# Exploring an antibody interface with a YCII-related domain

The target is a YCII-related domain-containing protein from Pseudomonadota: MFVVSMAMTGQMDKAKAHMAGHNAWVKQGVDDGVFVLVGNLKPGPGGCLFAVNVDREALDARIATDPFVSEGIVAVEVTETVIHTADKNLQFLEGK

The starting binder is an antibody Fv: VH: EVQLVQSGAEVKKPGESLKISCRGSGYSSAYSIIGWVRQMPGKGLEWMGIIFFLDSKARYSPSFQGQVTISADKSINTAYLQWSSLKASDTAMYYCARFNPVISRGSEQRSYWGQGTLVTVSS VL: DIQMTQSPSSLSASVGDRVTITCRASQSISNLLNWYQQKPGKTPKLLIYAASRLQSGVPSRFSGSGSGTDFTLTISSLQPEDFATYYCQQFLSLSSISFGQGTKVEIK

The predicted pose of the binder on its target:
Amino acid sequence: MFVVSMAMTGQMDKAKAHMAGHNAWVKQGVDDGVFVLVGNLKPGPGGCLFAVNVDREALDARIATDPFVSEGIVAVEVTETVIHTADKNLQFLEGK
Amino acid sequence: EVQLVQSGAEVKKPGESLKISCRGSGYSSAYSIIGWVRQMPGKGLEWMGIIFFLDSKARYSPSFQGQVTISADKSINTAYLQWSSLKASDTAMYYCARFNPVISRGSEQRSYWGQGTLVTVSS
Amino acid sequence: DIQMTQSPSSLSASVGDRVTITCRASQSISNLLNWYQQKPGKTPKLLIYAASRLQSGVPSRFSGSGSGTDFTLTISSLQPEDFATYYCQQFLSLSSISFGQGTKVEIK
């Protein structure tokens, strides 16, 4: 599993202009079974994505196609983890 | 092991066309992001542009827009840099590099460079 | 169209010296800046990424600092293998990546 942090760089006008493309990008990742959780950073602004079923190379390439990344709206950091223990309703994430 | 292997040195005349290559190994071609960098003799590094293998979309620095074509062939994990009509001022070393805009929160950021292709354009 | 200005363009130093190289962006680039080392006839090598993060295998005498527009690469005690040319690179937008003009570090 990968934890993807998306911190805003302060490009607010560009964020507004590219929000629809970013939301479509997020939805595609969810529909592809890659993003299993999507949330907001606290404190904000910024996003957080939890990715599975992908190696690091494929994830980085996918992230680079996000309009928020290519337009310099967010800075993206990735942390790798392996899920040791999950709640009974999330057991499908164990070993991910 | 990740490697980028570039095509061999070229000696050309002004007005000739040229296509040089950068072949990757040790990773999936579907997800490559390859940048091209020019270094003129005795000069610094200049970013030319990138290509995303995922959608075959190239992005160019303003100085190089319309001057070169960047393309890819996913089936052989290869990126290309191409001129329709070379000039003497195109004499330079050309590097390809795997570019990664994603910051690693860990011990290693992925950064890989080809060995360079020397292009000499002279009458 | 982000201009990256390095200072100095060249310097002479002795082994053991503290060396400081600066890079200034024409607009804010957050922390989206890398430092590279290049020796004659060799490919560039990544030293520092995200302004301040040390790449794996790079000696701890190298450090980076800064955010926004002003960035610094420091070599705390120059070694014989550190005589090279150093480049900053910004990557705020994938259509506007650029290098500084380089800083050549030479033996005094």

The site combines a largely helical stretch of the target, from R56 to E71, with a strand from A75 to E80 and the loop residues T9, Q11 and G72. The binder's CDR-H3 lies against the helical surface and pairs its backbone with the strand, while CDR-L3 meets S70 and G72.

Numbering is sequential along each chain. Binder residues carry a VH or VL label, and unlabelled residues belong to the target. All structures and outcomes here are computed predictions, untested by experiment.

## VL L32R and VL S93R

VL L32 rests against A75, and VL S93 hydrogen-bonds to the backbone of S70. With arginine at both positions, predicted binding is much weaker, so the starting Fv remains the working design.

VL R32 keeps the A75 contact and bonds to the V74 backbone. VL R93 lies against E71 but also near the positive K14. Repulsion may contribute, though either substitution could be responsible.

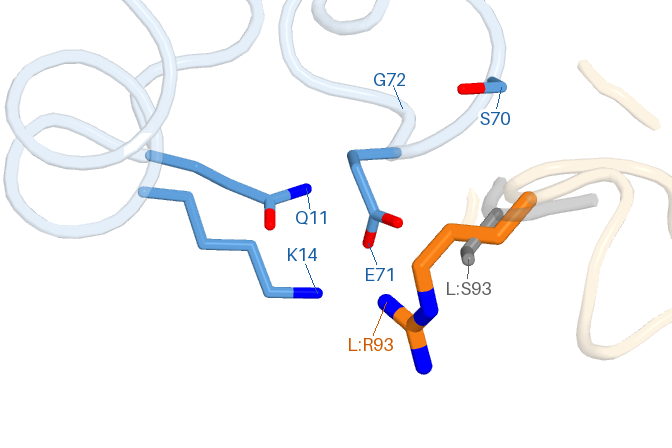
VL S93R, with the old side chain gray, the new one orange, and target residues including K14, S70 and E71 blue. These views use one predicted model apiece and draw its polar contacts as dashes; only those that persist from model to model count as bonds in the text.

## VL R53K and VL S93E

This mutant changes VL R53, which forms a salt bridge with E77, and again replaces the serine bonded to S70. Predicted binding is about the same, and the pair is not kept.

VL K53 only grazes E77. VL E93 gains a salt bridge with K14 but sits near the negative E71, so gains and losses may cancel.

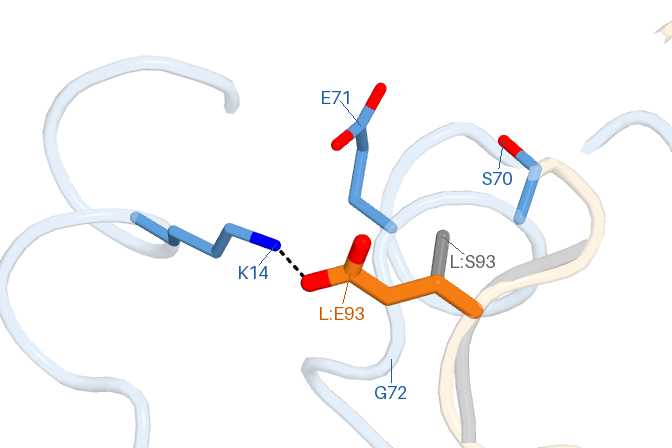
VL S93E beside target K14, S70, E71 and G72.

## VH F53S and VH S104P

VH F53 has no consistent target contact, and VH S104 just brushes R56 and V78. Substituting serine and proline, respectively, is predicted to be harmless, and the working design stays as it is.

The new residues are as peripheral as the old ones, which probably explains the tolerance.

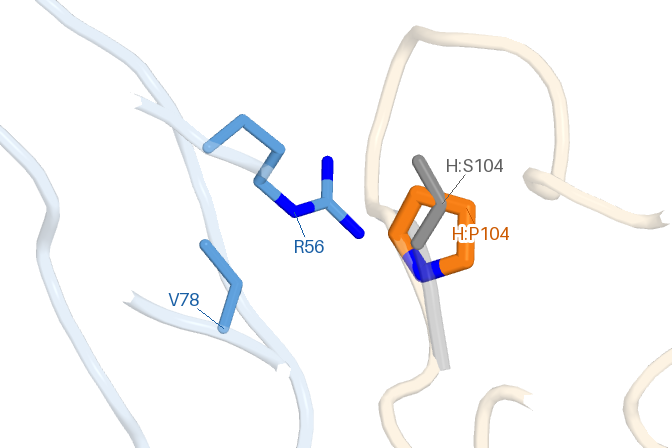
VH S104P with target R56 and V78.

## VH N100S

In CDR-H3, VH N100 presses against D60 and hydrogen-bonds to it. Serine here is predicted to be helpful and enters the working design.

VH S100 keeps the hydrogen bond with less bulk. A smaller polar group may let the loop settle more comfortably against the helix.

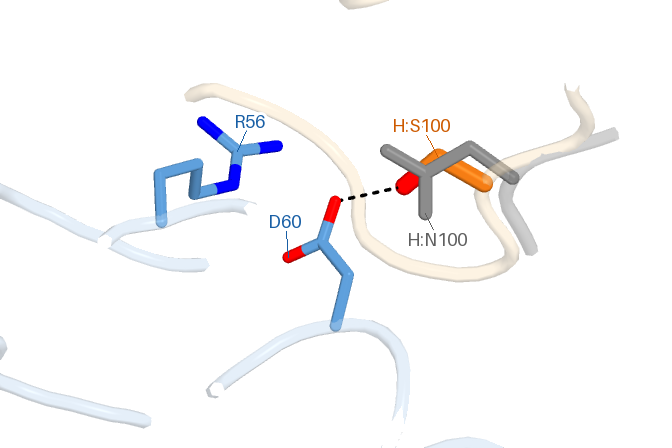
VH N100S near target R56 and D60.

## VH I103L and VL L94I

VH I103 pairs its backbone with V76 and V78 and leans on E77. VL L94 touches A64 and S70, sharing a backbone hydrogen bond with the latter. Exchanging each for its isomer is predicted to be very harmful, and neither is kept.

VH L103 preserves its contacts, whereas VL I94 loses the bond to S70. Isoleucine branches close to the backbone and may distort CDR-L3, but this mutant cannot separate the two substitutions.

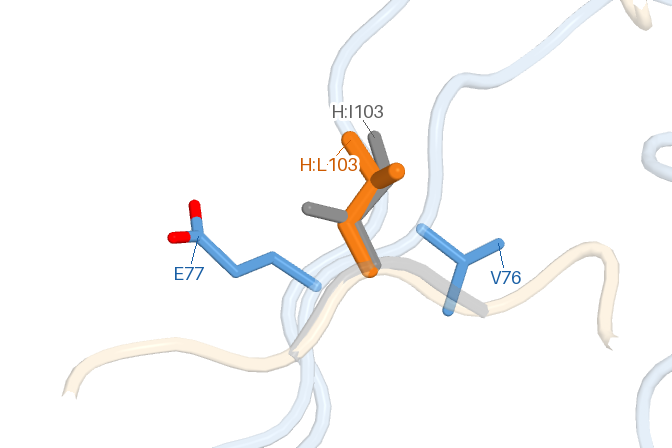
VH I103L alongside target V76 and E77.

## VH L54H and VH S100N

VH L54, which touches A61, becomes histidine, while VH S100, bonded to D60, returns to asparagine. Predicted binding is much weaker, and the mutant is dropped.

VH H54 contacts T65 instead, and VH N100 again presses on D60. The earlier single substitution suggests that asparagine accounts for some of the loss. The histidine's share is unknown.

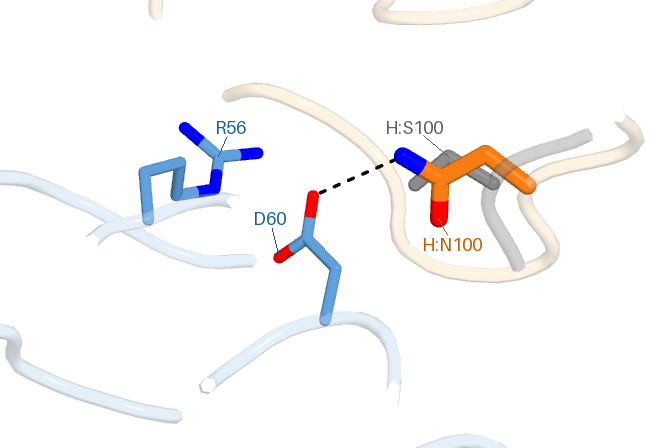
VH S100N near target R56 and D60.

## VH P101V

VH P101 sits against the hydrophobic A64 and V69. Valine in its place is predicted to be harmful, so proline stays.

VH V101 reaches V69 but loses A64. The proline ring probably both fits this patch and restrains the loop just before it pairs with the strand.

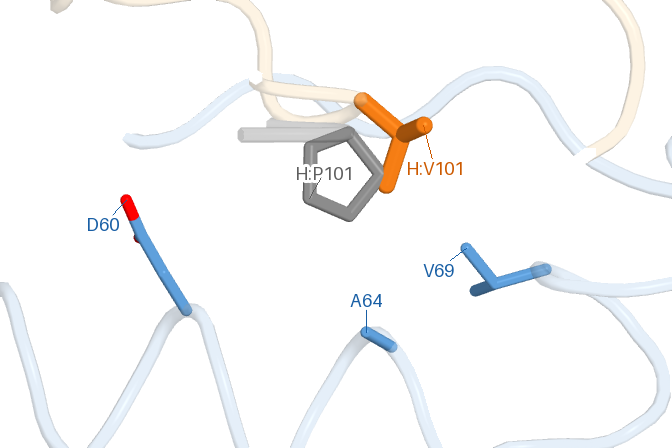
VH P101V with target D60, A64 and V69.

## VH R98L and VH S104R

In the working design, VH R98 lies against E57 and VH S104 hydrogen-bonds to R56. With leucine and arginine in their respective places, predicted binding is weaker, and both are discarded.

VH L98 has no lasting hold on the target. VH R104 forms a salt bridge with D60, touches V78 and bonds to the R56 backbone, but brings its charge close to that arginine. Repulsion, the lost E57 contact or both may outweigh the gains.

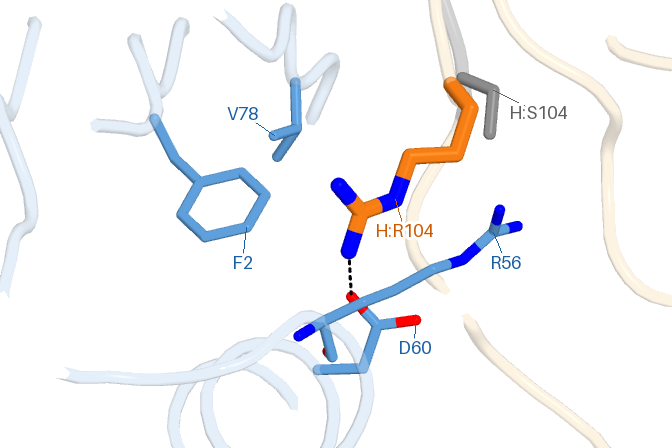
VH S104R among target F2, R56, D60 and V78.

## VH G106N and VH R110Y

VH G106 makes no stable contact, while VH R110 forms a salt bridge with E57 and lies against the like-charged R56. Changing them to asparagine and tyrosine is predicted to be helpful, and both are carried forward.

VH N106 meets T79 and E80 and bonds to the E80 backbone. VH Y110 hydrogen-bonds to E57 without placing a positive charge beside R56. Either the longer grip on the strand or the relief of repulsion could explain the gain.

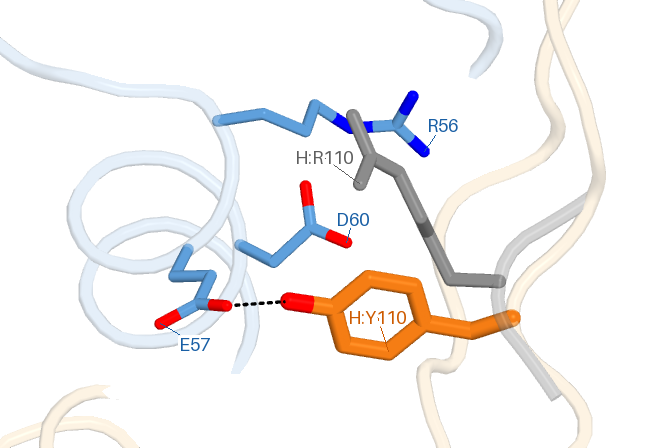
VH R110Y beside target R56, E57 and D60.

## VH F52V and VL N31Y

VH F52 rests on A64, and VL N31 scarcely reaches A75 and E77. With valine at the first position and tyrosine at the second, predicted binding is stronger. Both join the working design.

VH V52 still touches A64, and nearby VH L54 and VH D55 now meet T65. VL Y31 covers A75 and E77 and hydrogen-bonds to the glutamate. Tyrosine's reach is a plausible cause, though a closer fit of CDR-H2 may also matter.

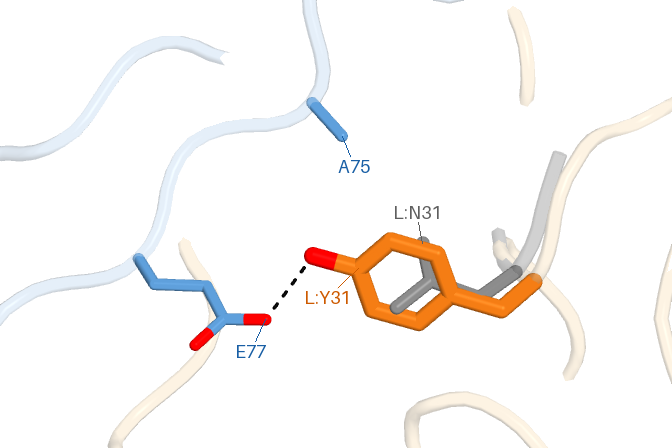
VL N31Y with target A75 and E77.

## VH I103Y

This mutant puts an aromatic ring at VH I103, which pairs with V76 and V78 and contacts E77. The substitution is predicted to be harmful and is set aside.

The backbone pairing survives, but the E77 contact disappears, as does the bond from VH S104 to R56. The ring may fit less well over the strand and shift its neighbours.

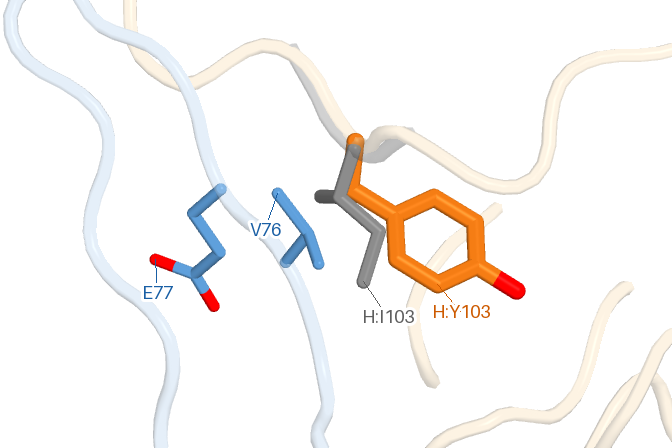
VH I103Y alongside target V76 and E77.

## VH Y27R

In CDR-H1, VH Y27 lies against E57. Arginine here leaves predicted binding essentially unchanged, and tyrosine is retained.

Despite its opposite charge, VH R27 does not engage E57 in any lasting way. The original contact appears dispensable.

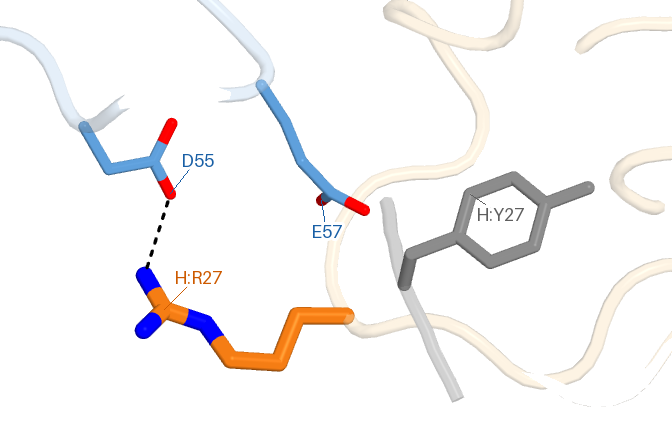
VH Y27R with target D55 and E57.

## VH V102Y and VH S104W

VH V102 nestles among D60, I63 and V78, and VH S104 bonds to R56. Enlarging them to tyrosine and tryptophan is predicted to be very harmful, so the smaller residues remain.

VH Y102 adds contacts with L59 and V76 and hydrogen bonds to D60 and the R56 backbone. VH W104 spreads across F2, R56, V78 and E80. Meanwhile, VH P101 loses V69 and VH N106 no longer rests on E80. The added bulk may displace the loop, costing more than the new contacts repay.

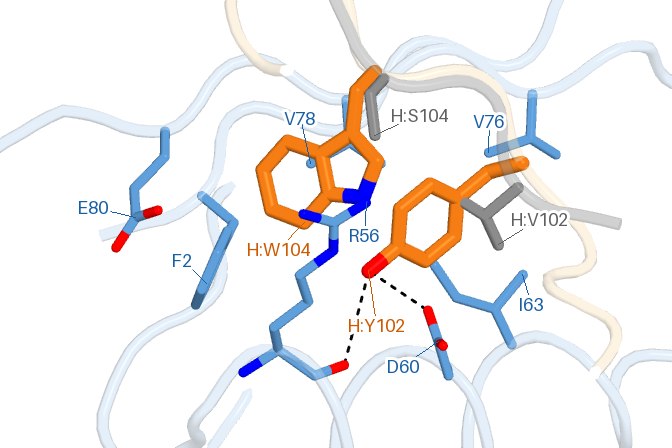
VH V102Y and VH S104W amid target F2, R56, D60, I63, V76, V78 and E80.

## VH D55N and VL S93G

VH D55 touches T65, and VL S93 now rests against E71. Asparagine and glycine at these positions are predicted to be harmless, but are not adopted.

VH N55 keeps the T65 contact, while VL G93 only skims V69 through G72. Neither the aspartate's charge nor the serine's side chain seems essential.

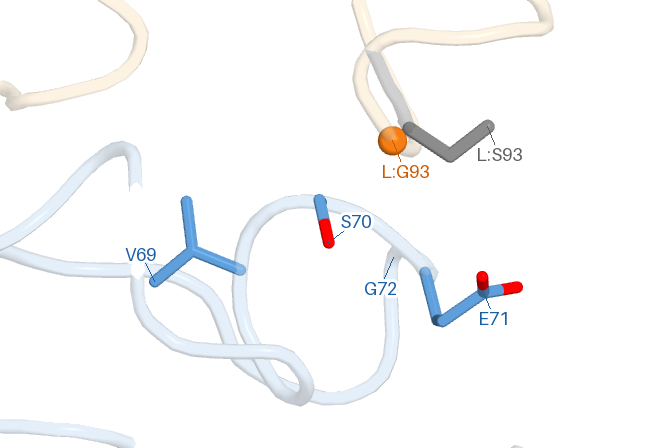
VL S93G near target V69, S70, E71 and G72.

## VH Y110K

VH Y110 leans on E57 and bonds to its backbone. With lysine here, predicted binding is about the same, and the working design keeps tyrosine.

VH K110 forms a salt bridge with E57, which may compensate for the lost contacts. Positive charge is therefore tolerated here, perhaps because lysine avoids the earlier arginine's close approach to R56.

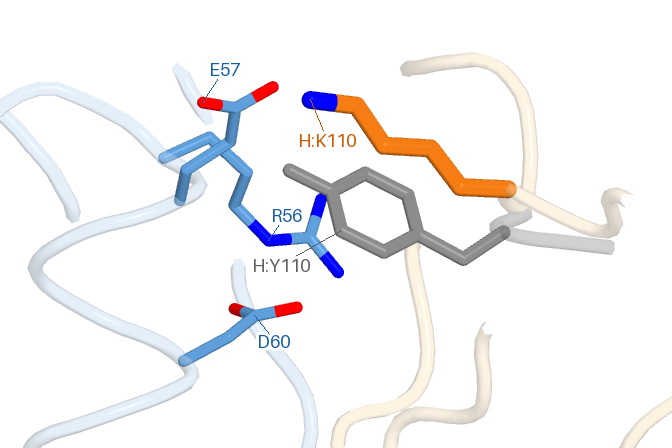
VH Y110K beside target R56, E57 and D60.

## VH I103R and VL Y31V

Both original residues contact E77: VH I103 while pairing with the strand, and VL Y31 while also covering A75. Substituting arginine and valine, respectively, makes predicted binding weaker, and neither is kept.

VH R103 retains the pairing and the E77 contact and adds a bond to the V76 backbone. VL V31 falls out of regular contact. Losing the tyrosine is a likely explanation, although the arginine may contribute.

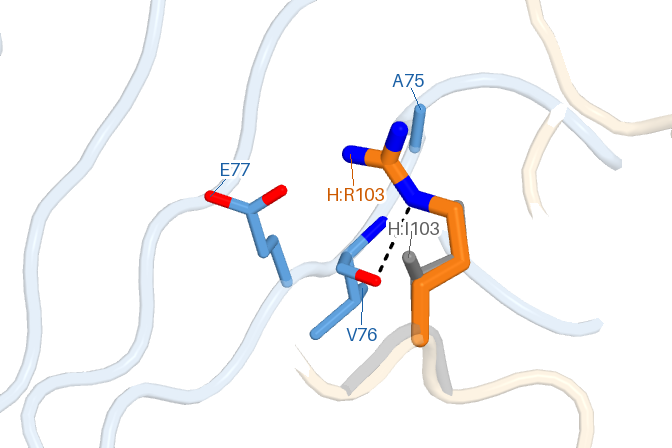
VH I103R with target A75, V76 and E77.

## What this target wants from a binder

The best design carries VH F52V, VH N100S, VH G106N, VH R110Y and VL N31Y. Its predicted binding is much stronger than that of the starting Fv, and its interface is modelled with confidence.

Its sequence is: VH: EVQLVQSGAEVKKPGESLKISCRGSGYSSAYSIIGWVRQMPGKGLEWMGIIVFLDSKARYSPSFQGQVTISADKSINTAYLQWSSLKASDTAMYYCARFSPVISRNSEQYSYWGQGTLVTVSS VL: DIQMTQSPSSLSASVGDRVTITCRASQSISYLLNWYQQKPGKTPKLLIYAASRLQSGVPSRFSGSGSGTDFTLTISSLQPEDFATYYCQQFLSLSSISFGQGTKVEIK

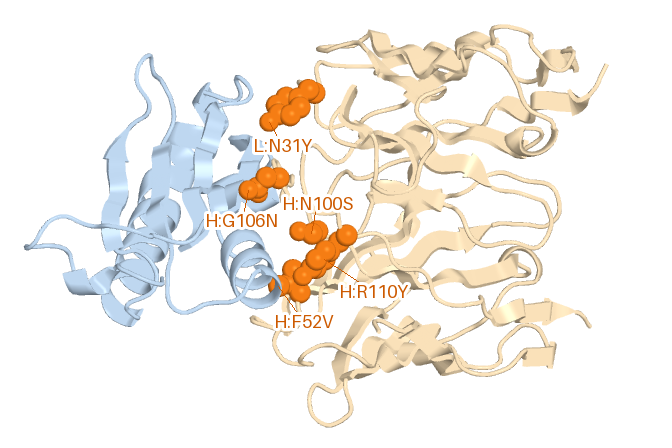
The final complex, with the target pale blue, the binder pale orange, and side chains that differ from the start as orange spheres.

The predictions favor a CDR-H3 that pairs with V76 and V78 through the backbone of VH I103 and VH R105, and fits the helical surface with compact side chains. That means serine at VH 100 for D60, proline at VH 101 for A64 and V69, and valine at VH 102 between helix and strand.

Around this core, they favor asparagine at VH 106 reaching E80, tyrosine or lysine at VH 110 engaging E57, a small hydrophobic residue at VH 52, and tyrosine at VL 31 over A75 and E77. These gains come from paired substitutions, so individual contributions remain uncertain. VH 27, VH 53 and VH 55 appear more forgiving.

The predictions disfavor valine at VH 101 and tyrosine at VH 103. Paired mutants also suggest avoiding bulky residues at VH 102 and VH 104, arginines close to K14 or R56, and changes that break the backbone bond between VL L94 and S70. On this target, preserving the fit of the loops appears to matter more than adding contacts.